# Fitting a helical minibinder to an AbrB-family domain

A proline at the start of a target helix meets both helices of the starting binder, an 86-residue miniprotein. The target is an AbrB/MazE/SpoVT family DNA-binding domain-containing protein from an Anaerolineae bacterium. All structures and binding outcomes here are computed, and none has been tested experimentally.

Target sequence: MPQIFKDGEYVYGWSKVGEGGRIAIPREAMDEYGLKERDKVIVMSGSRRSGGFAVTTPSHLRDTPLAAVLRRFPRLRTYQMPEARVVRVEGRAFCWAAIGEGNYLTLPGMTLREYGIMPGDRLLTVRASRLALGFALRGPIVDEAATQPDLEVFE

Starting binder: MFRRRLREIFEEFEQELNDYLARAARALRFLRENAGGGADSEEAIDRFSRRAFRDFLDFQDELEEKFDKEYRRFRRRRFFFFRRRR

Predicted complex (target, then binder):
Amino acid sequence: MPQIFKDGEYVYGWSKVGEGGRIAIPREAMDEYGLKERDKVIVMSGSRRSGGFAVTTPSHLRDTPLAAVLRRFPRLRTYQMPEARVVRVEGRAFCWAAIGEGNYLTLPGMTLREYGIMPGDRLLTVRASRLALGFALRGPIVDEAATQPDLEVFE
Amino acid sequence: MFRRRLREIFEEFEQELNDYLARAARALRFLRENAGGGADSEEAIDRFSRRAFRDFLDFQDELEEKFDKEYRRFRRRRFFFFRRRR
């Protein structure tokens, strides 16, 4: 059954926020973004309209406007801050996290709240850009995905 | 046909975002390559980056508002197809 944007590779499925703040990263998204277990990623707020977060790496951010955050917070860039400790720049939350065994991000409840996420929420995993994998709470793509009963849910 | 049209709307959104990021990347690379690498150069890069970050946030908001309007208009015109989904 084709999914929204499946042939276009825009939507990977839903990632349900599980116990302890576990959030699965779909295997297809891991492969497309070159992410592996034990990799460390930058976790950054989604837009005001979409909420949630996006994940990427410092190398992908280097030539983007987001490099300003990493220049201001070099301990975030080098993963030397406490994991999941949030800093805010211009109203956006930034932290880092390691991808755990089984391709999971684990974000504490306090950290999830910084991204507007509640326990039990479903996040839509999307190709937000070439540089970042998105986990969206709201927006037109989320609304459309919600009308697709066959879209895979990763737990 | 309906799914193809919807795909085109989302593809345009992604393309515009990627185009913006590519332009910003080129500007930052140009500044870095021509700044010489000293302390004054790092400050200039930092100032430019902070401005670019604020500008990106504005761009993102505007792009998403445009996309949201396009999606809502598209969905209203295709109400008939919505009722035929299983």
């Amino acid at each position: 059954m084709p999914q929204i944007f499946k042939d276009g590779e825009y939507v990977y499925g839903w990632s349900k926020v599980g116990e302890g703040g576990r959030i699965a990263i779909p295997r297809e998204a891991m492969d497309e973004y070159g992410l592996k277990e034990r990799d460390k990623v930058i976790v950054m707020s989604g837009s005001r309209r979409s909420g949630g977060f996006a994940v990427t790496t410092p190398s992908h951010l280097r030539d983007t406007p987001l490099a300003a955050v990493l220049r201001r917070f070099p301990r975030l860039r080098t993963y030397q801050m406490p994991e999941a400790r949030v800093v805010r720049v211009e109203g956006r939350a930034f932290c880092w996290a390691a991808i755990g065994e089984g391709n999971y991000l684990t974000l504490p409840g306090m950290t999830l709240r910084e991204y507007g996420i509640m326990p039990g929420d479903r996040l839509l995993t999307v190709r937000a850009s070439r540089l970042a994998l998105g986990f969206a709470l709201r927006g037109p793509i989320v609304d459309e995905a919600a009308t697709q009963p066959d879209l895979e849910v990763f737990e | 046909m309906f799914r193809r049209r919807l795909r085109e709307i989302f593809e345009e959104f992604e393309q515009e975002l990627n185009d913006y990021l590519a332009r910003a990347a080129r500007a930052l690379r140009f500044l870095r390559e021509n700044a010489g690498g000293g302390a004054d150069s790092e400050e200039a890069i930092d100032r430019f980056s902070r401005r670019a970050f604020r500008d990106f946030l504005d761009f993102q908001d505007e792009l998403e508002e445009k996309f949201d309007k396009e999606y809502r208009r598209f969905r209203r015109r295709r109400f008939f197809f919505f009722r035929r989904r299983r």

That proline is the target's Pro65. Each candidate carries substitutions in the binder and is compared with the incumbent, the best design so far.

## The Ser47 loop and the Pro140 helix

Problem: Binder Glu64 hydrogen-bonds to target Ser47 and lies against target Arg49. What does E64Q do?

Solution: The modelled interface deteriorates sharply, leaving no reliable binding position. Glutamine has nearly the same shape, so the negative charge probably matters beside this arginine-rich loop.

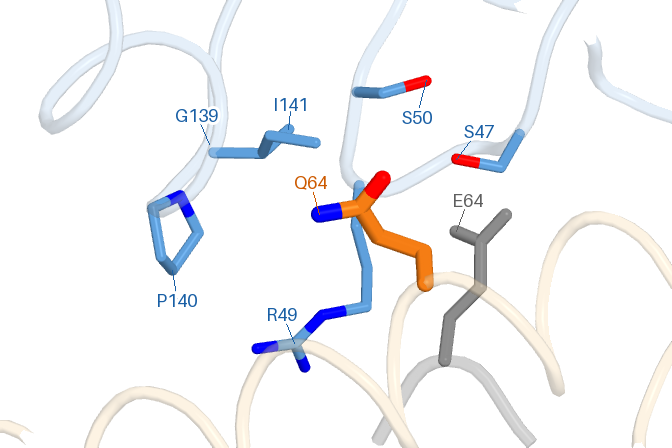
E64Q near target Ser47 and Arg49, with the old side chain gray, the new one orange and target residues blue. Throughout, dashed lines are the polar contacts of just the one model drawn; the text counts only contacts that most of the models share.

Problem: Binder Leu6 rests on target Glu144. How does L6F fare?

Solution: The modelled interface deteriorates. The ring adds target Ile141, but binder Phe10 loses target Phe5 and Pro140. In this setting, the extra bulk may disturb its neighbour.

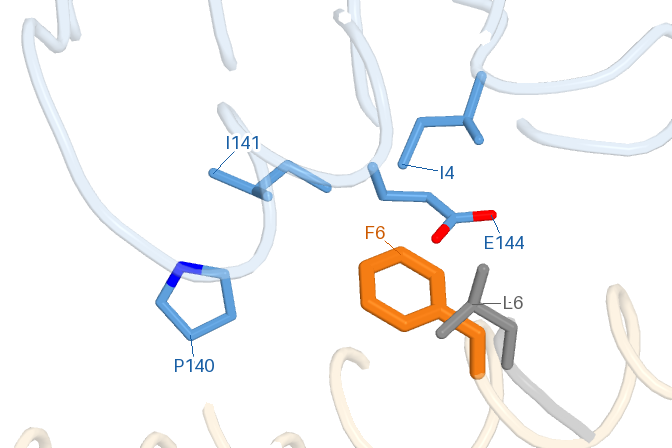
L6F with target Ile141 and Glu144.

Problem: Binder Glu11 touches target Tyr10, while binder Tyr71 covers target Pro140 and hydrogen-bonds to Glu144. What follows from E11L and Y71T?

Solution: The modelled interface deteriorates. Leu11 finds no steady partner, Thr71 keeps only Pro140, and binder Glu14 loses its hydrogen bond to Tyr10. Either substitution could be responsible.

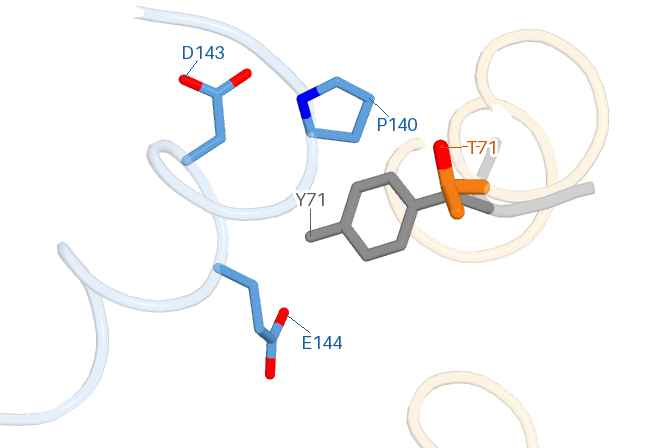
Y71T with target Pro140 and Glu144.

## Around the target's amino terminus

Problem: Binder Arg3 hydrogen-bonds to the target's Gln3 backbone, and Phe10 contacts target Phe5, Pro140 and Ile141. Binder Asp46 grazes target Arg71, and Asp68 forms a salt bridge with target Arg49. What about R3A, F10N, D46Q and D68T?

Solution: The modelled interface deteriorates badly, and the binder cannot be placed with confidence. Losing a hydrophobic ring and a salt bridge could explain it, though no substitution is isolated.

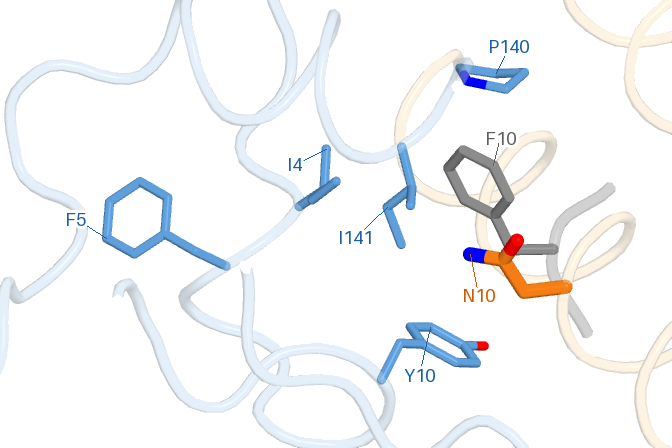
F10N with target Phe5, Pro140 and Ile141.

Problem: Besides Arg3 at target Gln3, the binder has Ala25 on target Asp63, Phe56 on target Pro65, and Arg85 without a steady partner. How do R3Y, A25N, F56N and R85N fare?

Solution: No dependable arrangement emerges, and the modelled interface deteriorates severely. Putting a polar amide against the proline is one plausible cause.

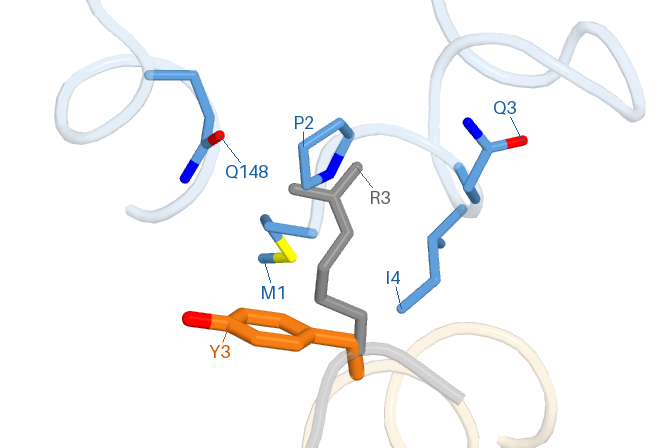
R3Y near target Gln3 and Ile4.

Problem: Binder Phe10 bridges target Phe5, Pro140 and Ile141, while binder Arg75 skims target Asp143 and Thr147. What do F10K and R75E bring?

Solution: The modelled interface deteriorates greatly. Lys10 touches target Tyr10 and Ile141, while Glu75 has no lasting contact. A charge probably suits the hydrophobic patch poorly, and Glu75 may also be unwelcome near an acidic helix.

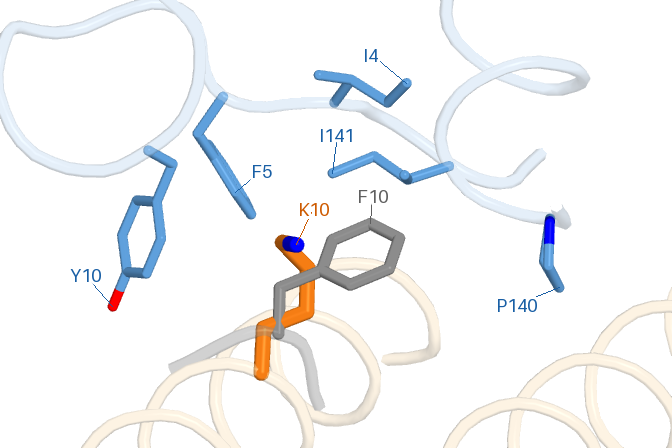
F10K with target Phe5, Tyr10 and Ile141.

## The Pro65 helix and its surroundings

Problem: Binder Phe13 has no steady target contact, and binder Arg50 brushes target Ala68. What happens with F13R and R50E?

Solution: The modelled interface improves, and this candidate becomes the incumbent. Arg13 only grazes target Ser50, and Glu50 still brushes Ala68, so contacts do not explain the gain. An acid may be better suited near target Arg71 and Arg72.

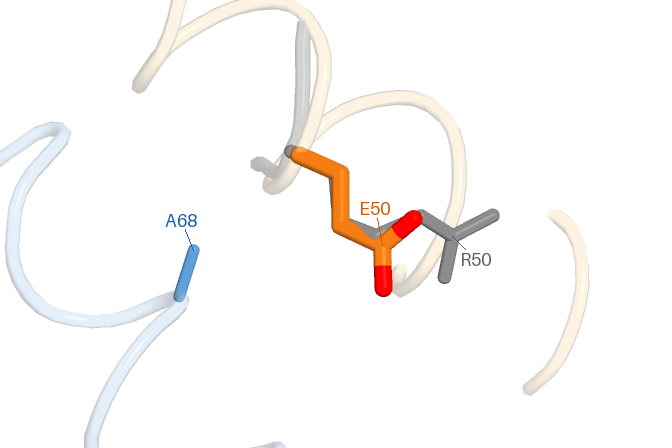
R50E with target Ala68.

Problem: Binder Arg32 pairs with target Asp63, close to the like charge of target Arg62. Binder Leu57 lies on target Glu90 and Arg92. How do R32F and L57F compare?

Solution: The modelled interface deteriorates steeply. Phe32 merely skims target Arg71, and Phe57 trades Glu90 for target Leu66. The salt bridge to Asp63 goes, as does binder Glu42's to Arg71, and the rings apparently cannot compensate.

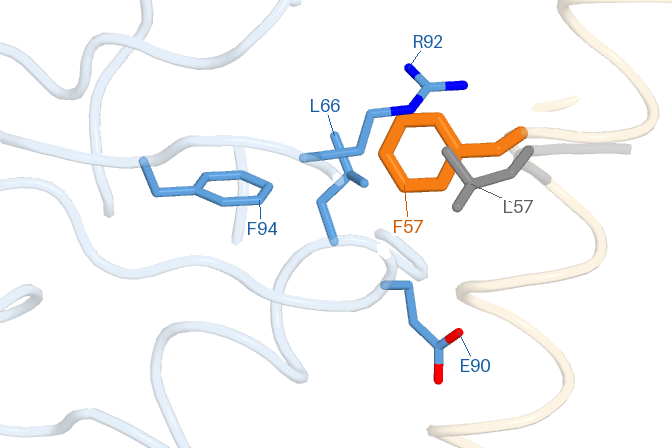
L57F with target Leu66, Glu90 and Arg92.

## The first binder helix and the Arg49 loop

Problem: In the incumbent, Arg3 lacks a steady partner, Arg13 grazes target Ser50, Leu17 rests on target Ser129, and Glu65 pairs with target Arg49. What of R3Y, R13M, L17I and E65W?

Solution: The modelled interface deteriorates. Tyr3, Met13 and Ile17 make only glancing contacts. Trp65 lies against Arg49 but cannot form the salt bridge, which may account for part of the loss.

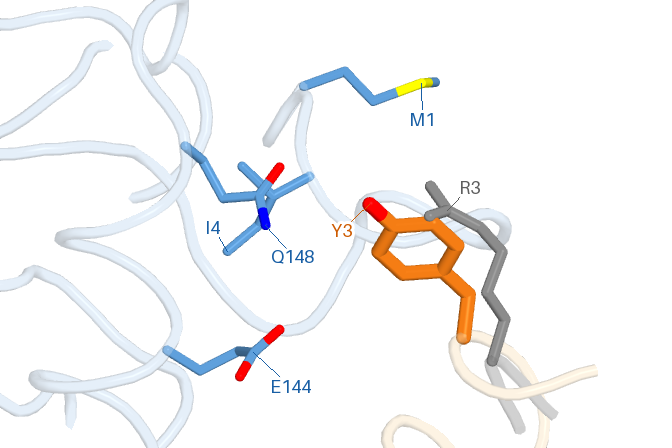
R3Y near target Ile4.

Problem: Binder Arg7 leans on target Phe5, and binder Glu64 engages target Ser47 and Arg49. What do R7F and E64S do?

Solution: The modelled interface deteriorates heavily. Phe7 moves to target Tyr10, while Ser64 touches Arg49 without bonding to Ser47. This is consistent with a need for charge at 64, although R7F may contribute.

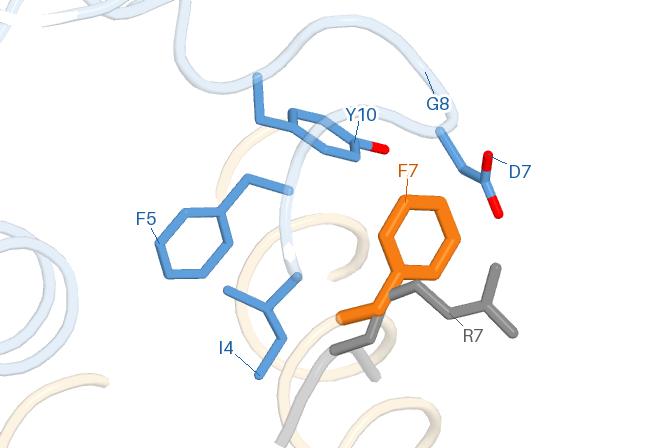
R7F with target Phe5 and Tyr10.

## The Pro65 and Pro140 patches

Problem: Binder Ala52 and Phe56 both touch target Pro65, and Phe56 also reaches Leu66. What comes of A52V and F56Q?

Solution: The modelled interface deteriorates drastically, with no trustworthy placement. Branched valine may crowd the proline, and glutamine may cover the nonpolar surface poorly.

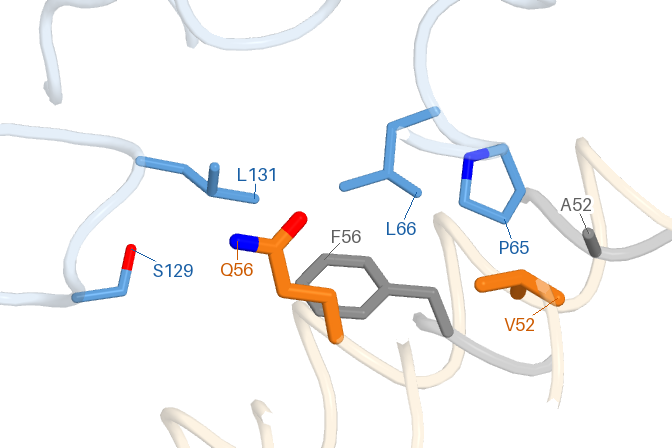
A52V and F56Q with target Pro65 and Leu66.

Problem: Binder Phe10 contacts target Phe5, Pro140, Ile141 and Glu144. Binder Glu42 pairs with target Arg71, while Gln60 and Glu64 hydrogen-bond to target Arg92 and Ser47, respectively. How do F10M, E42Y, Q60I and E64M fare?

Solution: The modelled interface deteriorates markedly. Met10 touches only target Tyr10, Tyr42 finds no steady partner, and Ile60 and Met64 meet Ser47 without bonding. Nonpolar contact seems a poor exchange for those polar links and the ring's coverage.

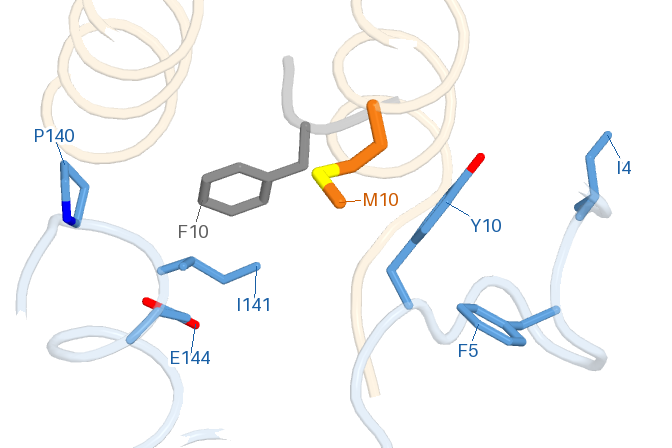
F10M with target Phe5, Tyr10, Pro140 and Ile141.

Problem: Binder Leu6 touches target Glu144 and binder Ala52 touches target Pro65, while binder Ala22 and Arg75 have no steady contacts. What follows L6Q, A22Y, A52P and R75K?

Solution: The modelled interface deteriorates sharply, and the binder's position becomes uncertain. Proline within the second helix is a natural suspect because it interrupts backbone hydrogen bonding.

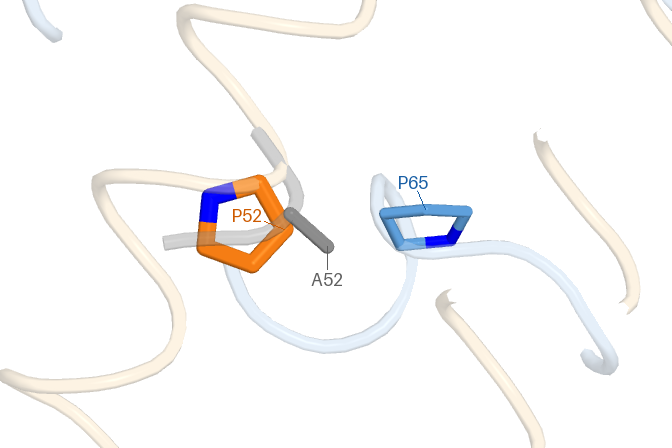
A52P with target Pro65.

Problem: Binder Tyr71 lies on target Pro140 and hydrogen-bonds to Glu144. What does Y71I do?

Solution: The modelled interface improves, giving a new incumbent. Ile71 gives up the hydrogen bond but contacts both Pro140 and Ile141, while binder Leu6 and Phe10 shift toward target Phe5 and Ile4, respectively. Hydrophobic fit appears to matter more than that bond, and the smaller threonine tried earlier did not reach Ile141.

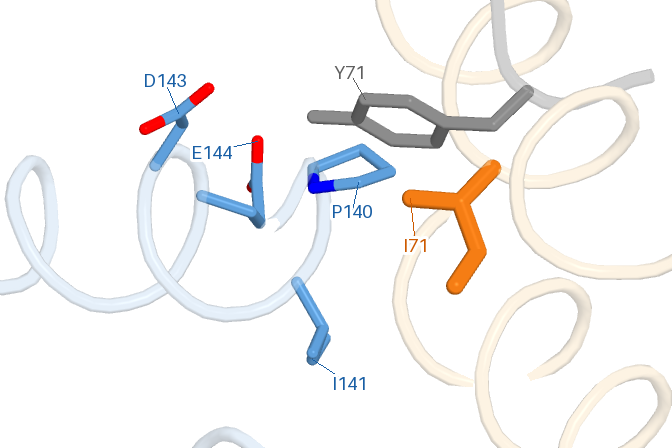
Y71I with target Pro140, Ile141 and Glu144.

## The arginine-lined rim

Problem: Binder Arg54 pairs with target Glu90, and Phe56 covers target Pro65 and Leu66. Binder Asp61 pairs with target Arg48 and Arg92, and Glu64 bonds to target Ser47. What about R54I, F56Y, D61S and E64N?

Solution: The modelled interface deteriorates severely. The binder shifts, and Tyr56 leaves Pro65 while bonding to target Ser129. Ile54 touches target Val89 and Glu90, Ser61 hydrogen-bonds to Arg92, and Asn64 loses contact. The lost salt bridges probably outweigh these additions.

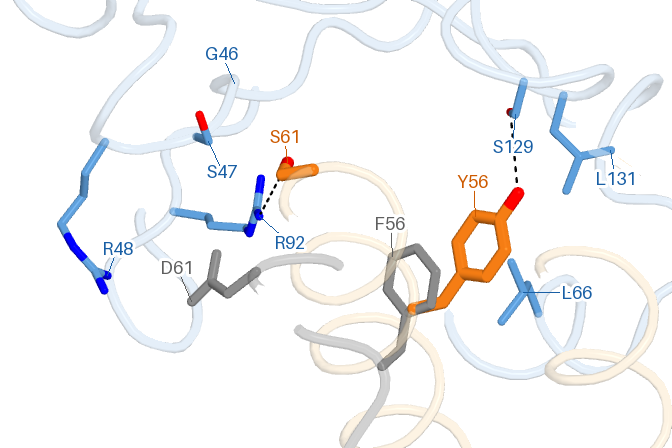
F56Y and D61S with target Arg48, Leu66, Arg92 and Ser129.

Problem: Binder Leu6 now rests on target Ile4 and Phe5. Binder Asn18 grazes target Arg130, Ser49 skims target Pro65, Ala68 and Arg71, and Asp61 pairs with target Arg48 and Arg92. What do L6F, N18D, S49R and D61E yield?

Solution: The modelled interface improves, and the candidate replaces the incumbent. Asp18 forms a salt bridge with Arg130. Glu61 keeps its bridge to Arg92 and bonds to the Arg48 backbone. Phe6 meets target Ile141 and Glu144, and binder Phe2 gains contacts nearby. Binder Arg49 lies against Arg71 despite their like charges. No substitution can take sole credit, and L6F, unfavorable alone earlier, may be helped by its new context or simply carried along.

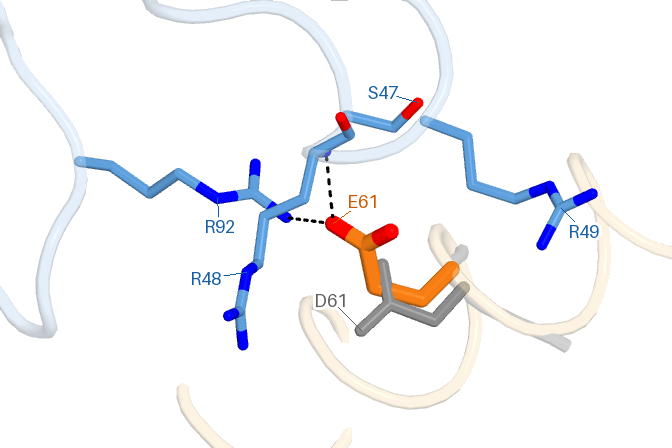
D61E with target Ser47, Arg48 and Arg92.

## What the target asks of a binder

This candidate is the best overall and is predicted to bind far better than the start. It carries L6F, F13R, N18D, S49R, R50E, D61E and Y71I.

Final binder: MFRRRFREIFEEREQELDDYLARAARALRFLRENAGGGADSEEAIDRFRERAFRDFLDFQEELEEKFDKEIRRFRRRRFFFFRRRR

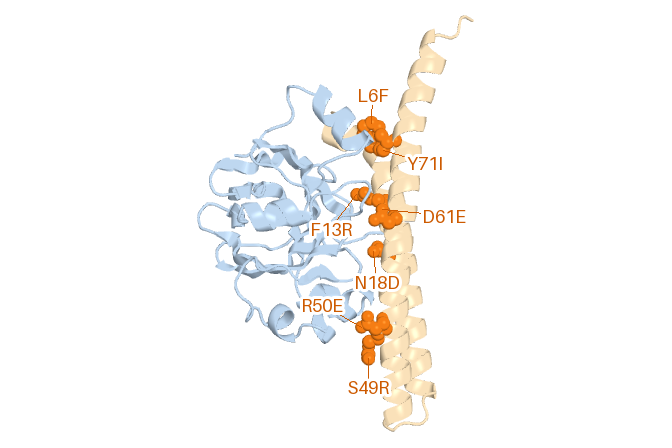
The final complex, with the target pale blue, the binder pale orange and the changed side chains as orange spheres.

The predictions favor two hydrophobic anchors. Around target Pro65 and Leu66, the binder uses a small Ala52 beside Phe53 and Phe56. Phe53 has the widest set of contacts, though it is never varied. Around target Pro140 and Ile141, the predictions favor Phe10 and Ile71, with Phe6 depending on context.

They also favor acids facing the target's arginines: binder Glu14 at Arg127, Asp18 at Arg130, Glu50 at Arg72, Glu61 at Arg92, and Glu64 and Asp68 at Arg49. The evidence is clearest for Glu64, where even a lone change to glutamine is very costly.

The predictions argue against neutralizing position 64, replacing the phenylalanines at 10 and 56, or putting valine or proline at 52. The warnings for 10, 52 and 56 are less certain, since those substitutions always come with others.